# Side-chain changes in a minibinder for 14 kDa phosphohistidine phosphatase

The target was 14 kDa phosphohistidine phosphatase.

Target sequence: MADLLHKVTDVEIDPDGKFKYILVRVKVKNGTDHKDIVRGTKSAEYHNHIFEKVNPAMEALGLECSCLGGGKIEHNSKEKKLRVFGESTGYGKADHAVTVEKLKLVFKDYEITWSDDKK

Starting binder sequence: SMAKVRRANREFEEIFGKVKELEKMARSEPRKVKKELEIYQKKALEINKAMPGVYKRTSSKLMVLLDYIQDRLDYVDALL

The predicted pose of the binder on its target:
């Protein structure tokens, strides 16, 4: 099977602002391969809205996904700072350490921090 | 069951309406609004717990409601 997971971008977040994000596990059907991806945008009023966009896009590729939790990201591209915090009351708190490691691979020379705080 | 899910969704819609009314008083009575928002948040979580447990992906109304209440609590906390 072609590496369908390779076609899924690891991180898609807005360049600036404070916004909701979710950590999503994407799995290959009929197999054990998976990876976790980060999705966040200020256009999403709710964490569920982000999942409702991600899920159909993954199904169109023949992949399955589930939300591992959510939170918020504060992104300042001028200062090269990212802050990962908070939770989704419905989906739960994402493992922000996982999110930060993925962000570090994409956002070089950034100050990237996380906390369990709501703010 | 579908009947339980439909009833839970109607209850969530009712809570939405009440939380929207509470938000109108957030600036003038932030402590009162905070206390009432916490009551509605607890009620929404209890309704979710009473639904069949295999559906962690509850109705989209629950997910929207829980985010809405928490966002309103965050707003009120910033006023205090």
């Amino acid at each position: 099977m072609a590496d369908l997971l390779h076609k899924v971008t690891d991180v898609e977040i807005d360049p600036d602002g404070k916004f909701k994000y979710i950590l999503v596990r994407v799995k290959v059907k009929n197999g054990t391969d998976h990876k976790d991806i980060v999705r966040g945008t200020k256009s999403a009023e709710y964490h569920n809205h982000i999942f409702e966009k991600v899920n159909p896009a993954m199904e169109a590729l023949g992949l399955e996904c589930s939300c591992l939790g959510g939170g918020k990201i504060e992104h300042n591209s001028k200062e090269k700072k990212l802050r990962v915090f908070g939770e989704s009351t419905g989906y739960g708190k994402a493992d922000h350490a996982v999110t930060v490691e993925k962000l570090k691979l994409v956002f070089k020379d950034y100050e990237i921090t996380w906390s369990d705080d709501k703010k | 069951s579908m009947a339980k899910v439909r009833r839970a969704n109607r209850e969530f819609e009712e809570i939405f309406g009440k939380v929207k009314e509470l938000e109108k008083m957030a600036r003038s009575e932030p402590r009162k609004v905070k206390k009432e928002l916490e009551i509605y948040q607890k009620k929404a979580l209890e309704i979710n717990k009473a639904m069949p447990g295999v559906y962690k992906r509850t109705s989209s109304k629950l997910m929207v409601l829980l985010d809405y209440i928490q966002d309103r609590l965050d707003y009120v906390d910033a006023l205090l």

All structures and binding outcomes described here were predicted by computation rather than measured.

## Around target Thr89, Gly90 and Tyr91

The Q70D mutant was predicted to bind far more tightly than the starting design, the initial baseline. On binder helix 3, Gln70 had only grazed target Thr89 and Lys118, whereas Asp70 hydrogen-bonded to the backbone and side chain of Thr89. A short carboxylate seemed well suited to this loop. Binder Leu45 also settled against target Thr89, and Leu66 against target Gly90, while Asp67 gained a salt bridge to target Lys20. This mutant became the baseline.

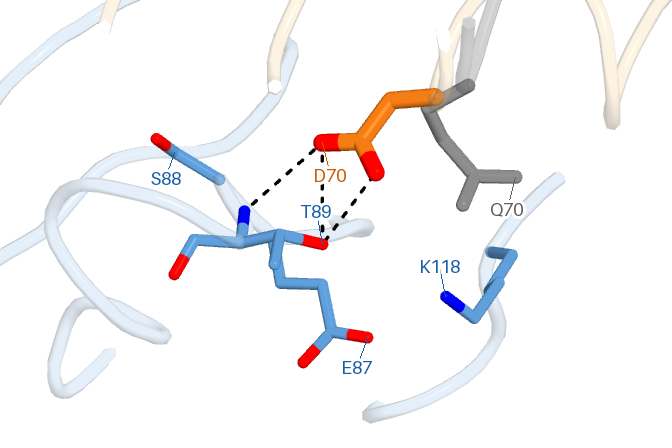
Q70D, with the old side chain in gray, the new one in orange, and target Glu87, Ser88, Thr89 and Lys118 in blue. Each close-up shows one of several predicted models, with close polar atoms joined by dashes; some don't hold up in repeat predictions, and the text doesn't count them.

R57K was classed as preserving predicted affinity. Arg57, on helix 3, had merely brushed target Gly90, and lysine made no lasting contact, so little appeared to be at stake. The baseline stood.

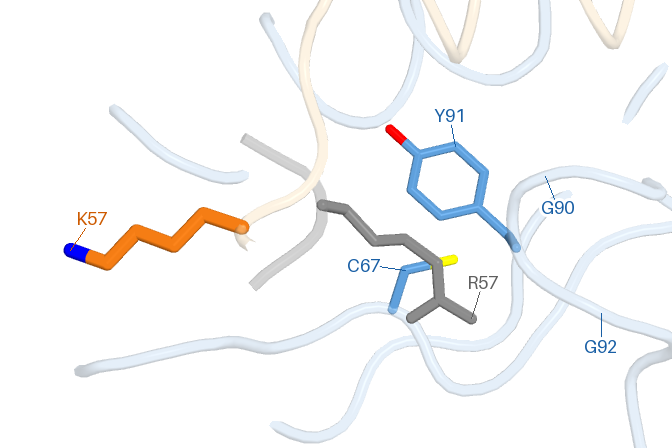
R57K with target Cys67, Gly90, Tyr91 and Gly92.

For N48L with M63L, the computed verdict was beneficial. On binder helix 2, Asn48 had lacked a stable contact, but Leu48 packed against target Gly90. Leu63, on helix 3, kept methionine's contacts with target Asn48, Gly90 and Tyr91. At target Thr89, binder Gln41 gained a hydrogen bond while Leu66 lost its packing. Leucine may have suited the exposed backbone around glycine, although neither change was tested alone. Both entered the baseline.

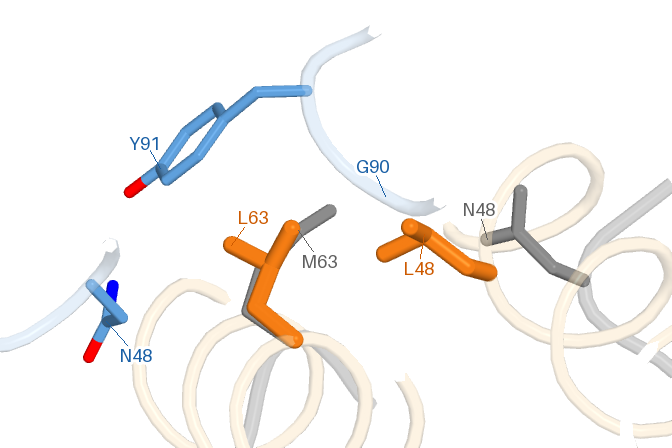
N48L and M63L with target Asn48, Gly90 and Tyr91.

The mutant carrying L48S and L63Q bound less tightly than the baseline in the prediction. Ser48 lost touch with target Gly90, while Gln63 kept leucine's partners. Binder Gln41 lost its hydrogen bond to target Thr89, and new bonds from Arg57 to the backbone of target Cys67 and Tyr91 did not compensate. The polar pair probably covered this surface less well, and it was dropped.

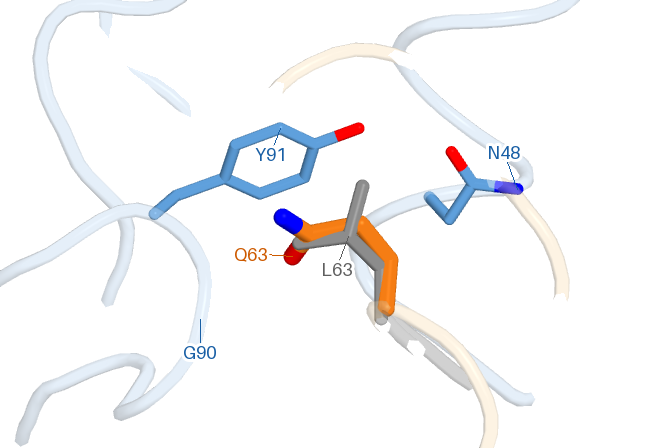
L63Q with target Asn48, Gly90 and Tyr91.

Modelling L63R suggested poorer binding. Arg63 kept the same packing partners and added a hydrogen bond to the backbone of target Gly90. However, binder Asp67 lost its salt bridge to target Lys20, and Tyr68 came away from target Tyr46. Accommodating the long, charged side chain may have displaced the helix, and Leu63 stayed.

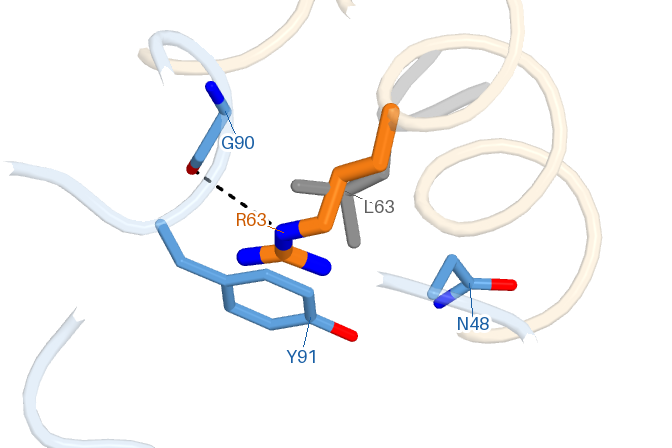
L63R with target Asn48, Gly90 and Tyr91.

With L63F and V64F in the binder, affinity was expected to fall sharply. Phe63 still met target Asn48, Gly90 and Tyr91, and Phe64, like valine, met target Tyr46. Yet Asp67 lost its salt bridge, Leu66 left target Gly90, and Tyr68 left target Tyr46. The adjacent rings were perhaps too bulky for helix 3 to sit closely, and neither was kept.

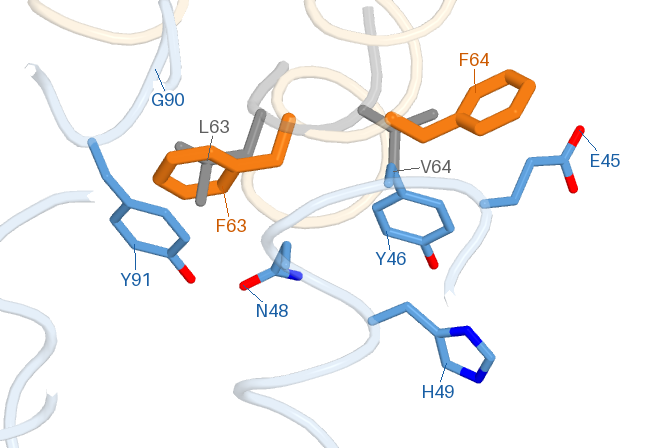
L63F and V64F with target Tyr46, Asn48, Gly90 and Tyr91.

## The rim of the interface

The P52K mutant was predicted to bind about as well as the baseline. Pro52, in a binder loop, had made no persistent contact, and lysine only skimmed target Gly90, apparently too lightly to matter. Proline remained.

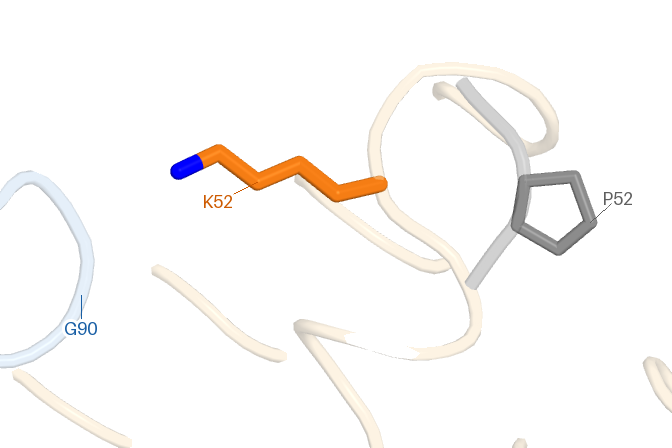
P52K with target Gly90, the old binder superimposed on the new pose.

D77H was rated as leaving modelled affinity about the same. Near the end of helix 3, Asp77 had scarcely reached target Lys119, whereas histidine rested against it. Contact with this terminal, probably mobile residue seemed to be worth little, and the change was not adopted.

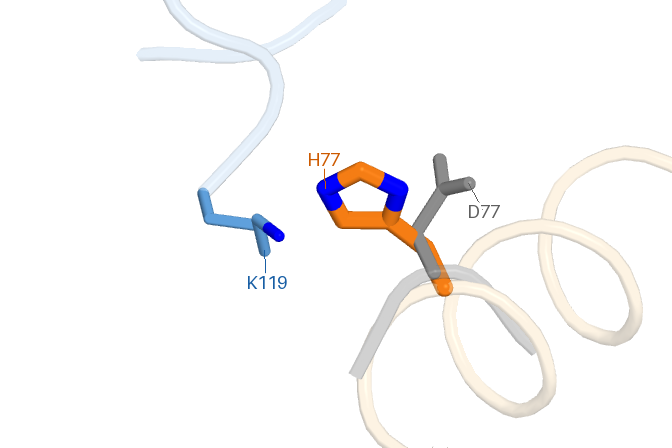
D77H with target Lys119.

## Binder helices 2 and 3 at target Thr89

The computed verdict on K42E with D70P was strongly detrimental. Position 42, on helix 2, made no regular target contact before or after. Pro70 gave up aspartate's hydrogen bonds to target Thr89, and the Gln41 hydrogen bond and Asp67 salt bridge also disappeared. Proline, which lacks a polar side chain and distorts helices, was the likelier cause, though it was not isolated. Both changes were discarded.

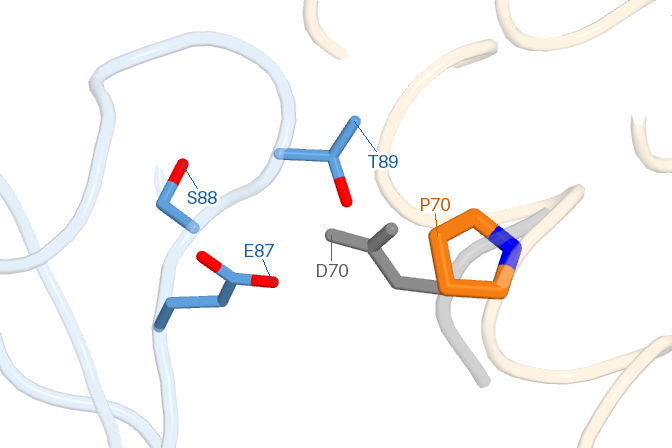
D70P with target Glu87, Ser88 and Thr89.

The mutant combining Q41R and L48P was modelled as binding less tightly than the baseline. Arg41 still lay against target Thr89 but lost the hydrogen bond and brought positive charge near target Lys118. Pro48 no longer covered target Gly90. Repulsion, lost packing or strain in helix 2 could have outweighed a new hydrogen bond from binder Ser60 to target Asn48. The baseline was retained.

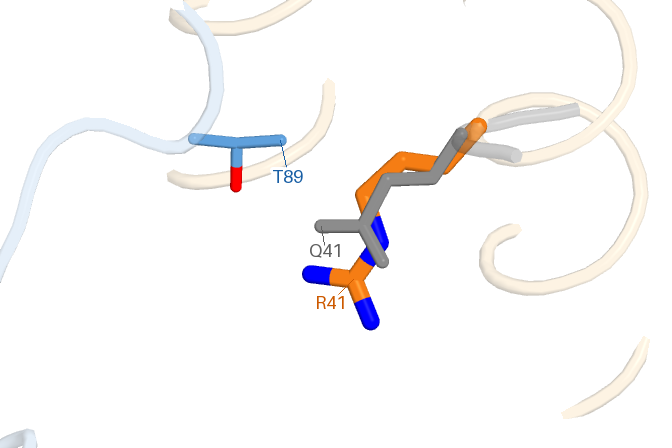
Q41R with target Thr89.

The calculation for D70E pointed to weaker binding. Glu70 kept a hydrogen bond to the side chain of target Thr89 and gained a salt bridge to target Lys118, but lost the bond to the Thr89 backbone. Binder Leu66 shifted from target Gly90 to Thr89, and the Asp67 salt bridge broke. Because the charge was unchanged, the extra length was probably responsible. Asp70 stayed.

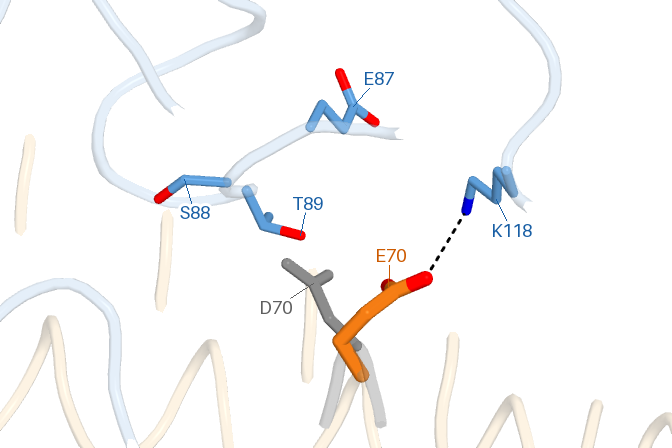
D70E with target Glu87, Ser88, Thr89 and Lys118.

When the binder carried Q41F and D67E, its predicted affinity dropped steeply. Gln41 had hydrogen-bonded to target Thr89. Asp67, on helix 3, had paired with target Lys20, packed against target Tyr46 and His47, and hydrogen-bonded to the backbone and side chain of His47. The mutant could not be placed reliably on the target, so there were no new contacts to explain the result. It was set aside.

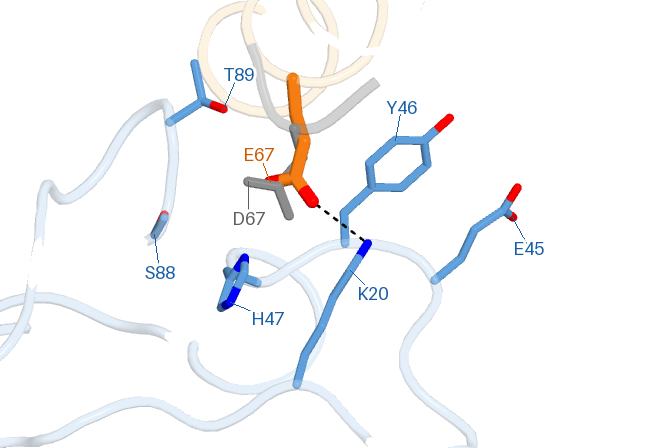
D67E with target Lys20, Tyr46, His47 and Thr89.

The D70Q mutant, which restored the starting residue, was expected to bind less tightly than the baseline. Like glutamate, glutamine bonded to the side chain of target Thr89 but missed its backbone. Binder Leu45 left target Thr89, Leu66 moved there from Gly90, and the Asp67 salt bridge was lost. This again suggested a preference for the shorter aspartate, which was retained.

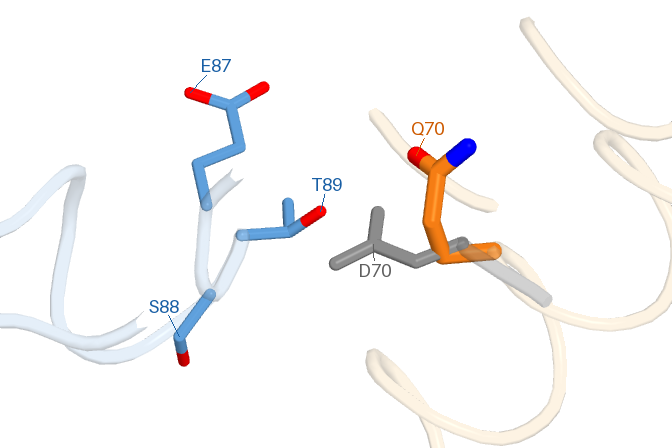
D70Q with target Glu87, Ser88 and Thr89.

## Along the binding face of helix 3

V64I was classed as neutral for predicted affinity. Isoleucine kept valine's packing against target Tyr46 and also reached target Asn48. The site apparently had room for a slightly larger branched side chain without rewarding it, and Val64 remained.

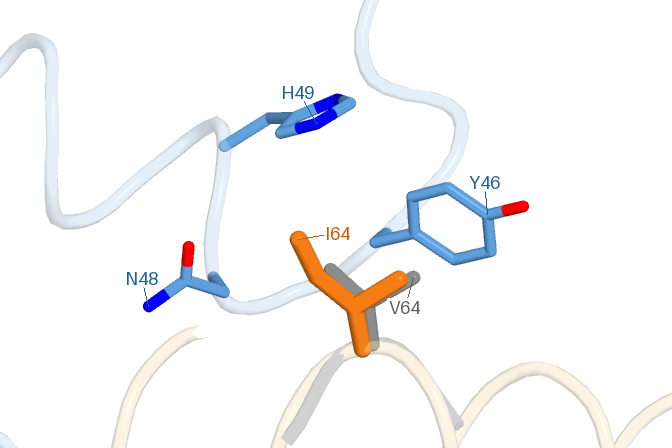
V64I with target Tyr46, Asn48 and His49.

For D71Y with D74Q, the modelled verdict was detrimental. Asp71 and Asp74 had formed salt bridges with target Lys20 and Lys72, respectively, both on strands. Tyr71 found no stable partner, and Gln74 only brushed target Lys72 and Lys118. Binder Leu66, Asp67 and Tyr68 lost contacts too. Removing negative charge opposite the lysines was a plausible cause, and neither change was carried forward.

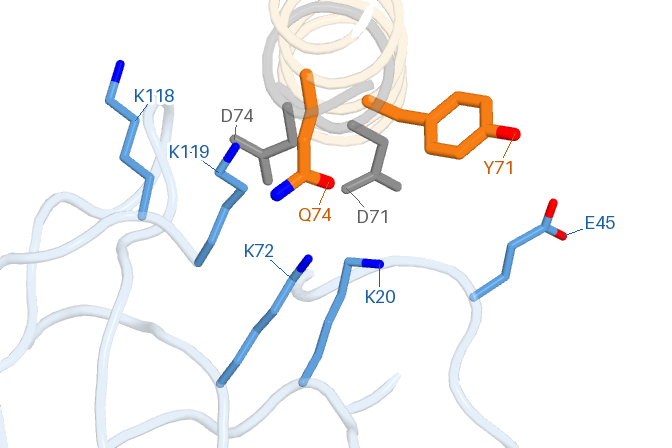
D71Y and D74Q with target Lys20, Lys72 and Lys118.

The mutant with L48Q and D67Y was computed to bind far less tightly than the baseline. No dependable arrangement of the complex emerged, leaving the cause uncertain. Glutamine replaced the leucine that had covered target Gly90, and a large, neutral tyrosine was unlikely to reproduce aspartate's bonds to target Lys20 and His47. The baseline stood.

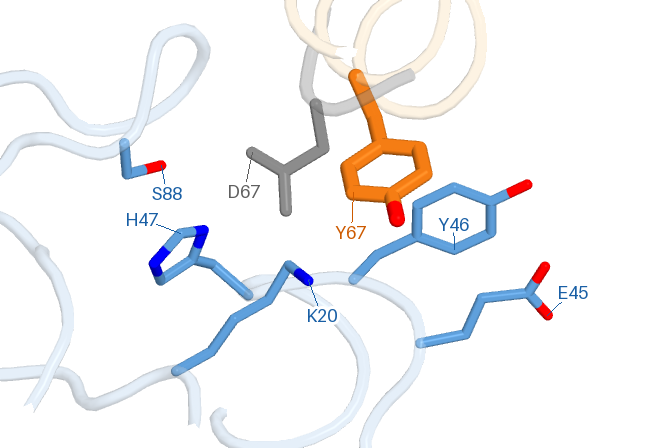
D67Y with target Lys20, Tyr46 and His47.

Modelling Q41T with L66S suggested poorer binding. Thr41 lost the hydrogen bond to target Thr89, and Ser66 only grazed target Gly90, where leucine had packed. Binder Asp70 also lost its backbone hydrogen bond, Asp67 its salt bridge, and Tyr68 its packing. The shorter side chains may have left the target loop poorly supported, and neither was adopted.

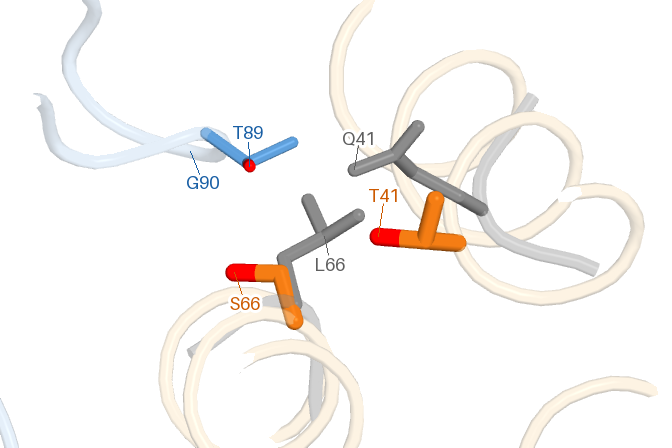
Q41T and L66S with target Thr89 and Gly90.

## The interface as a whole

The best design carried N48L, M63L and Q70D. It was predicted to bind far better than the starting design, and its interface was modelled with confidence.

Final binder sequence: SMAKVRRANREFEEIFGKVKELEKMARSEPRKVKKELEIYQKKALEILKAMPGVYKRTSSKLLVLLDYIDDRLDYVDALL

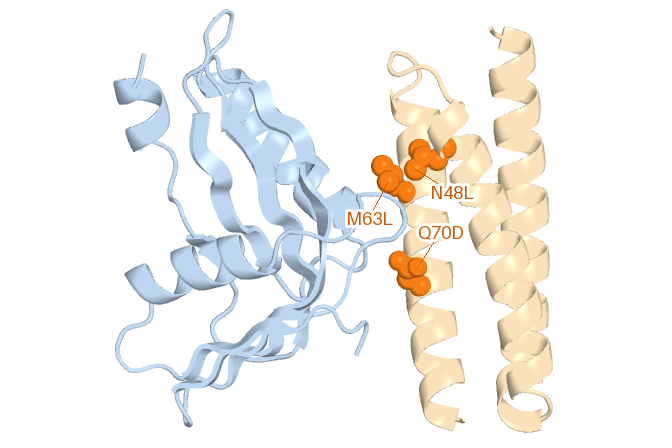
The final complex, with the target in pale blue, the binder in pale orange, and side chains that differ from the start as orange spheres.

The predictions favored an acidic stripe along binder helix 3: Asp67 against target His47 and Lys20, Asp70 against target Thr89, and Asp71 and Asp74 opposite target Lys20 and Lys72. The evidence was clearest at position 70, where aspartate engaged the target backbone and outperformed both glutamate and glutamine. The other aspartates in the stripe were replaced only in double mutants.

Beside this stripe, the predictions favored moderately sized nonpolar side chains: leucines at binder positions 45, 48, 63 and 66 around the target's Thr89 to Tyr91 loop, and valine or isoleucine at 64, which joined Tyr68 against target Tyr46. Binder Gln41 supplied a hydrogen bond to target Thr89, while the changes tried at 52, 57 and 77 mattered little. The predictions argued against arginine at 63 and against combinations that put aromatic rings at 63 and 64, introduced proline into the helices, made the packing leucines polar, or removed the acids facing target Lys20 and Lys72.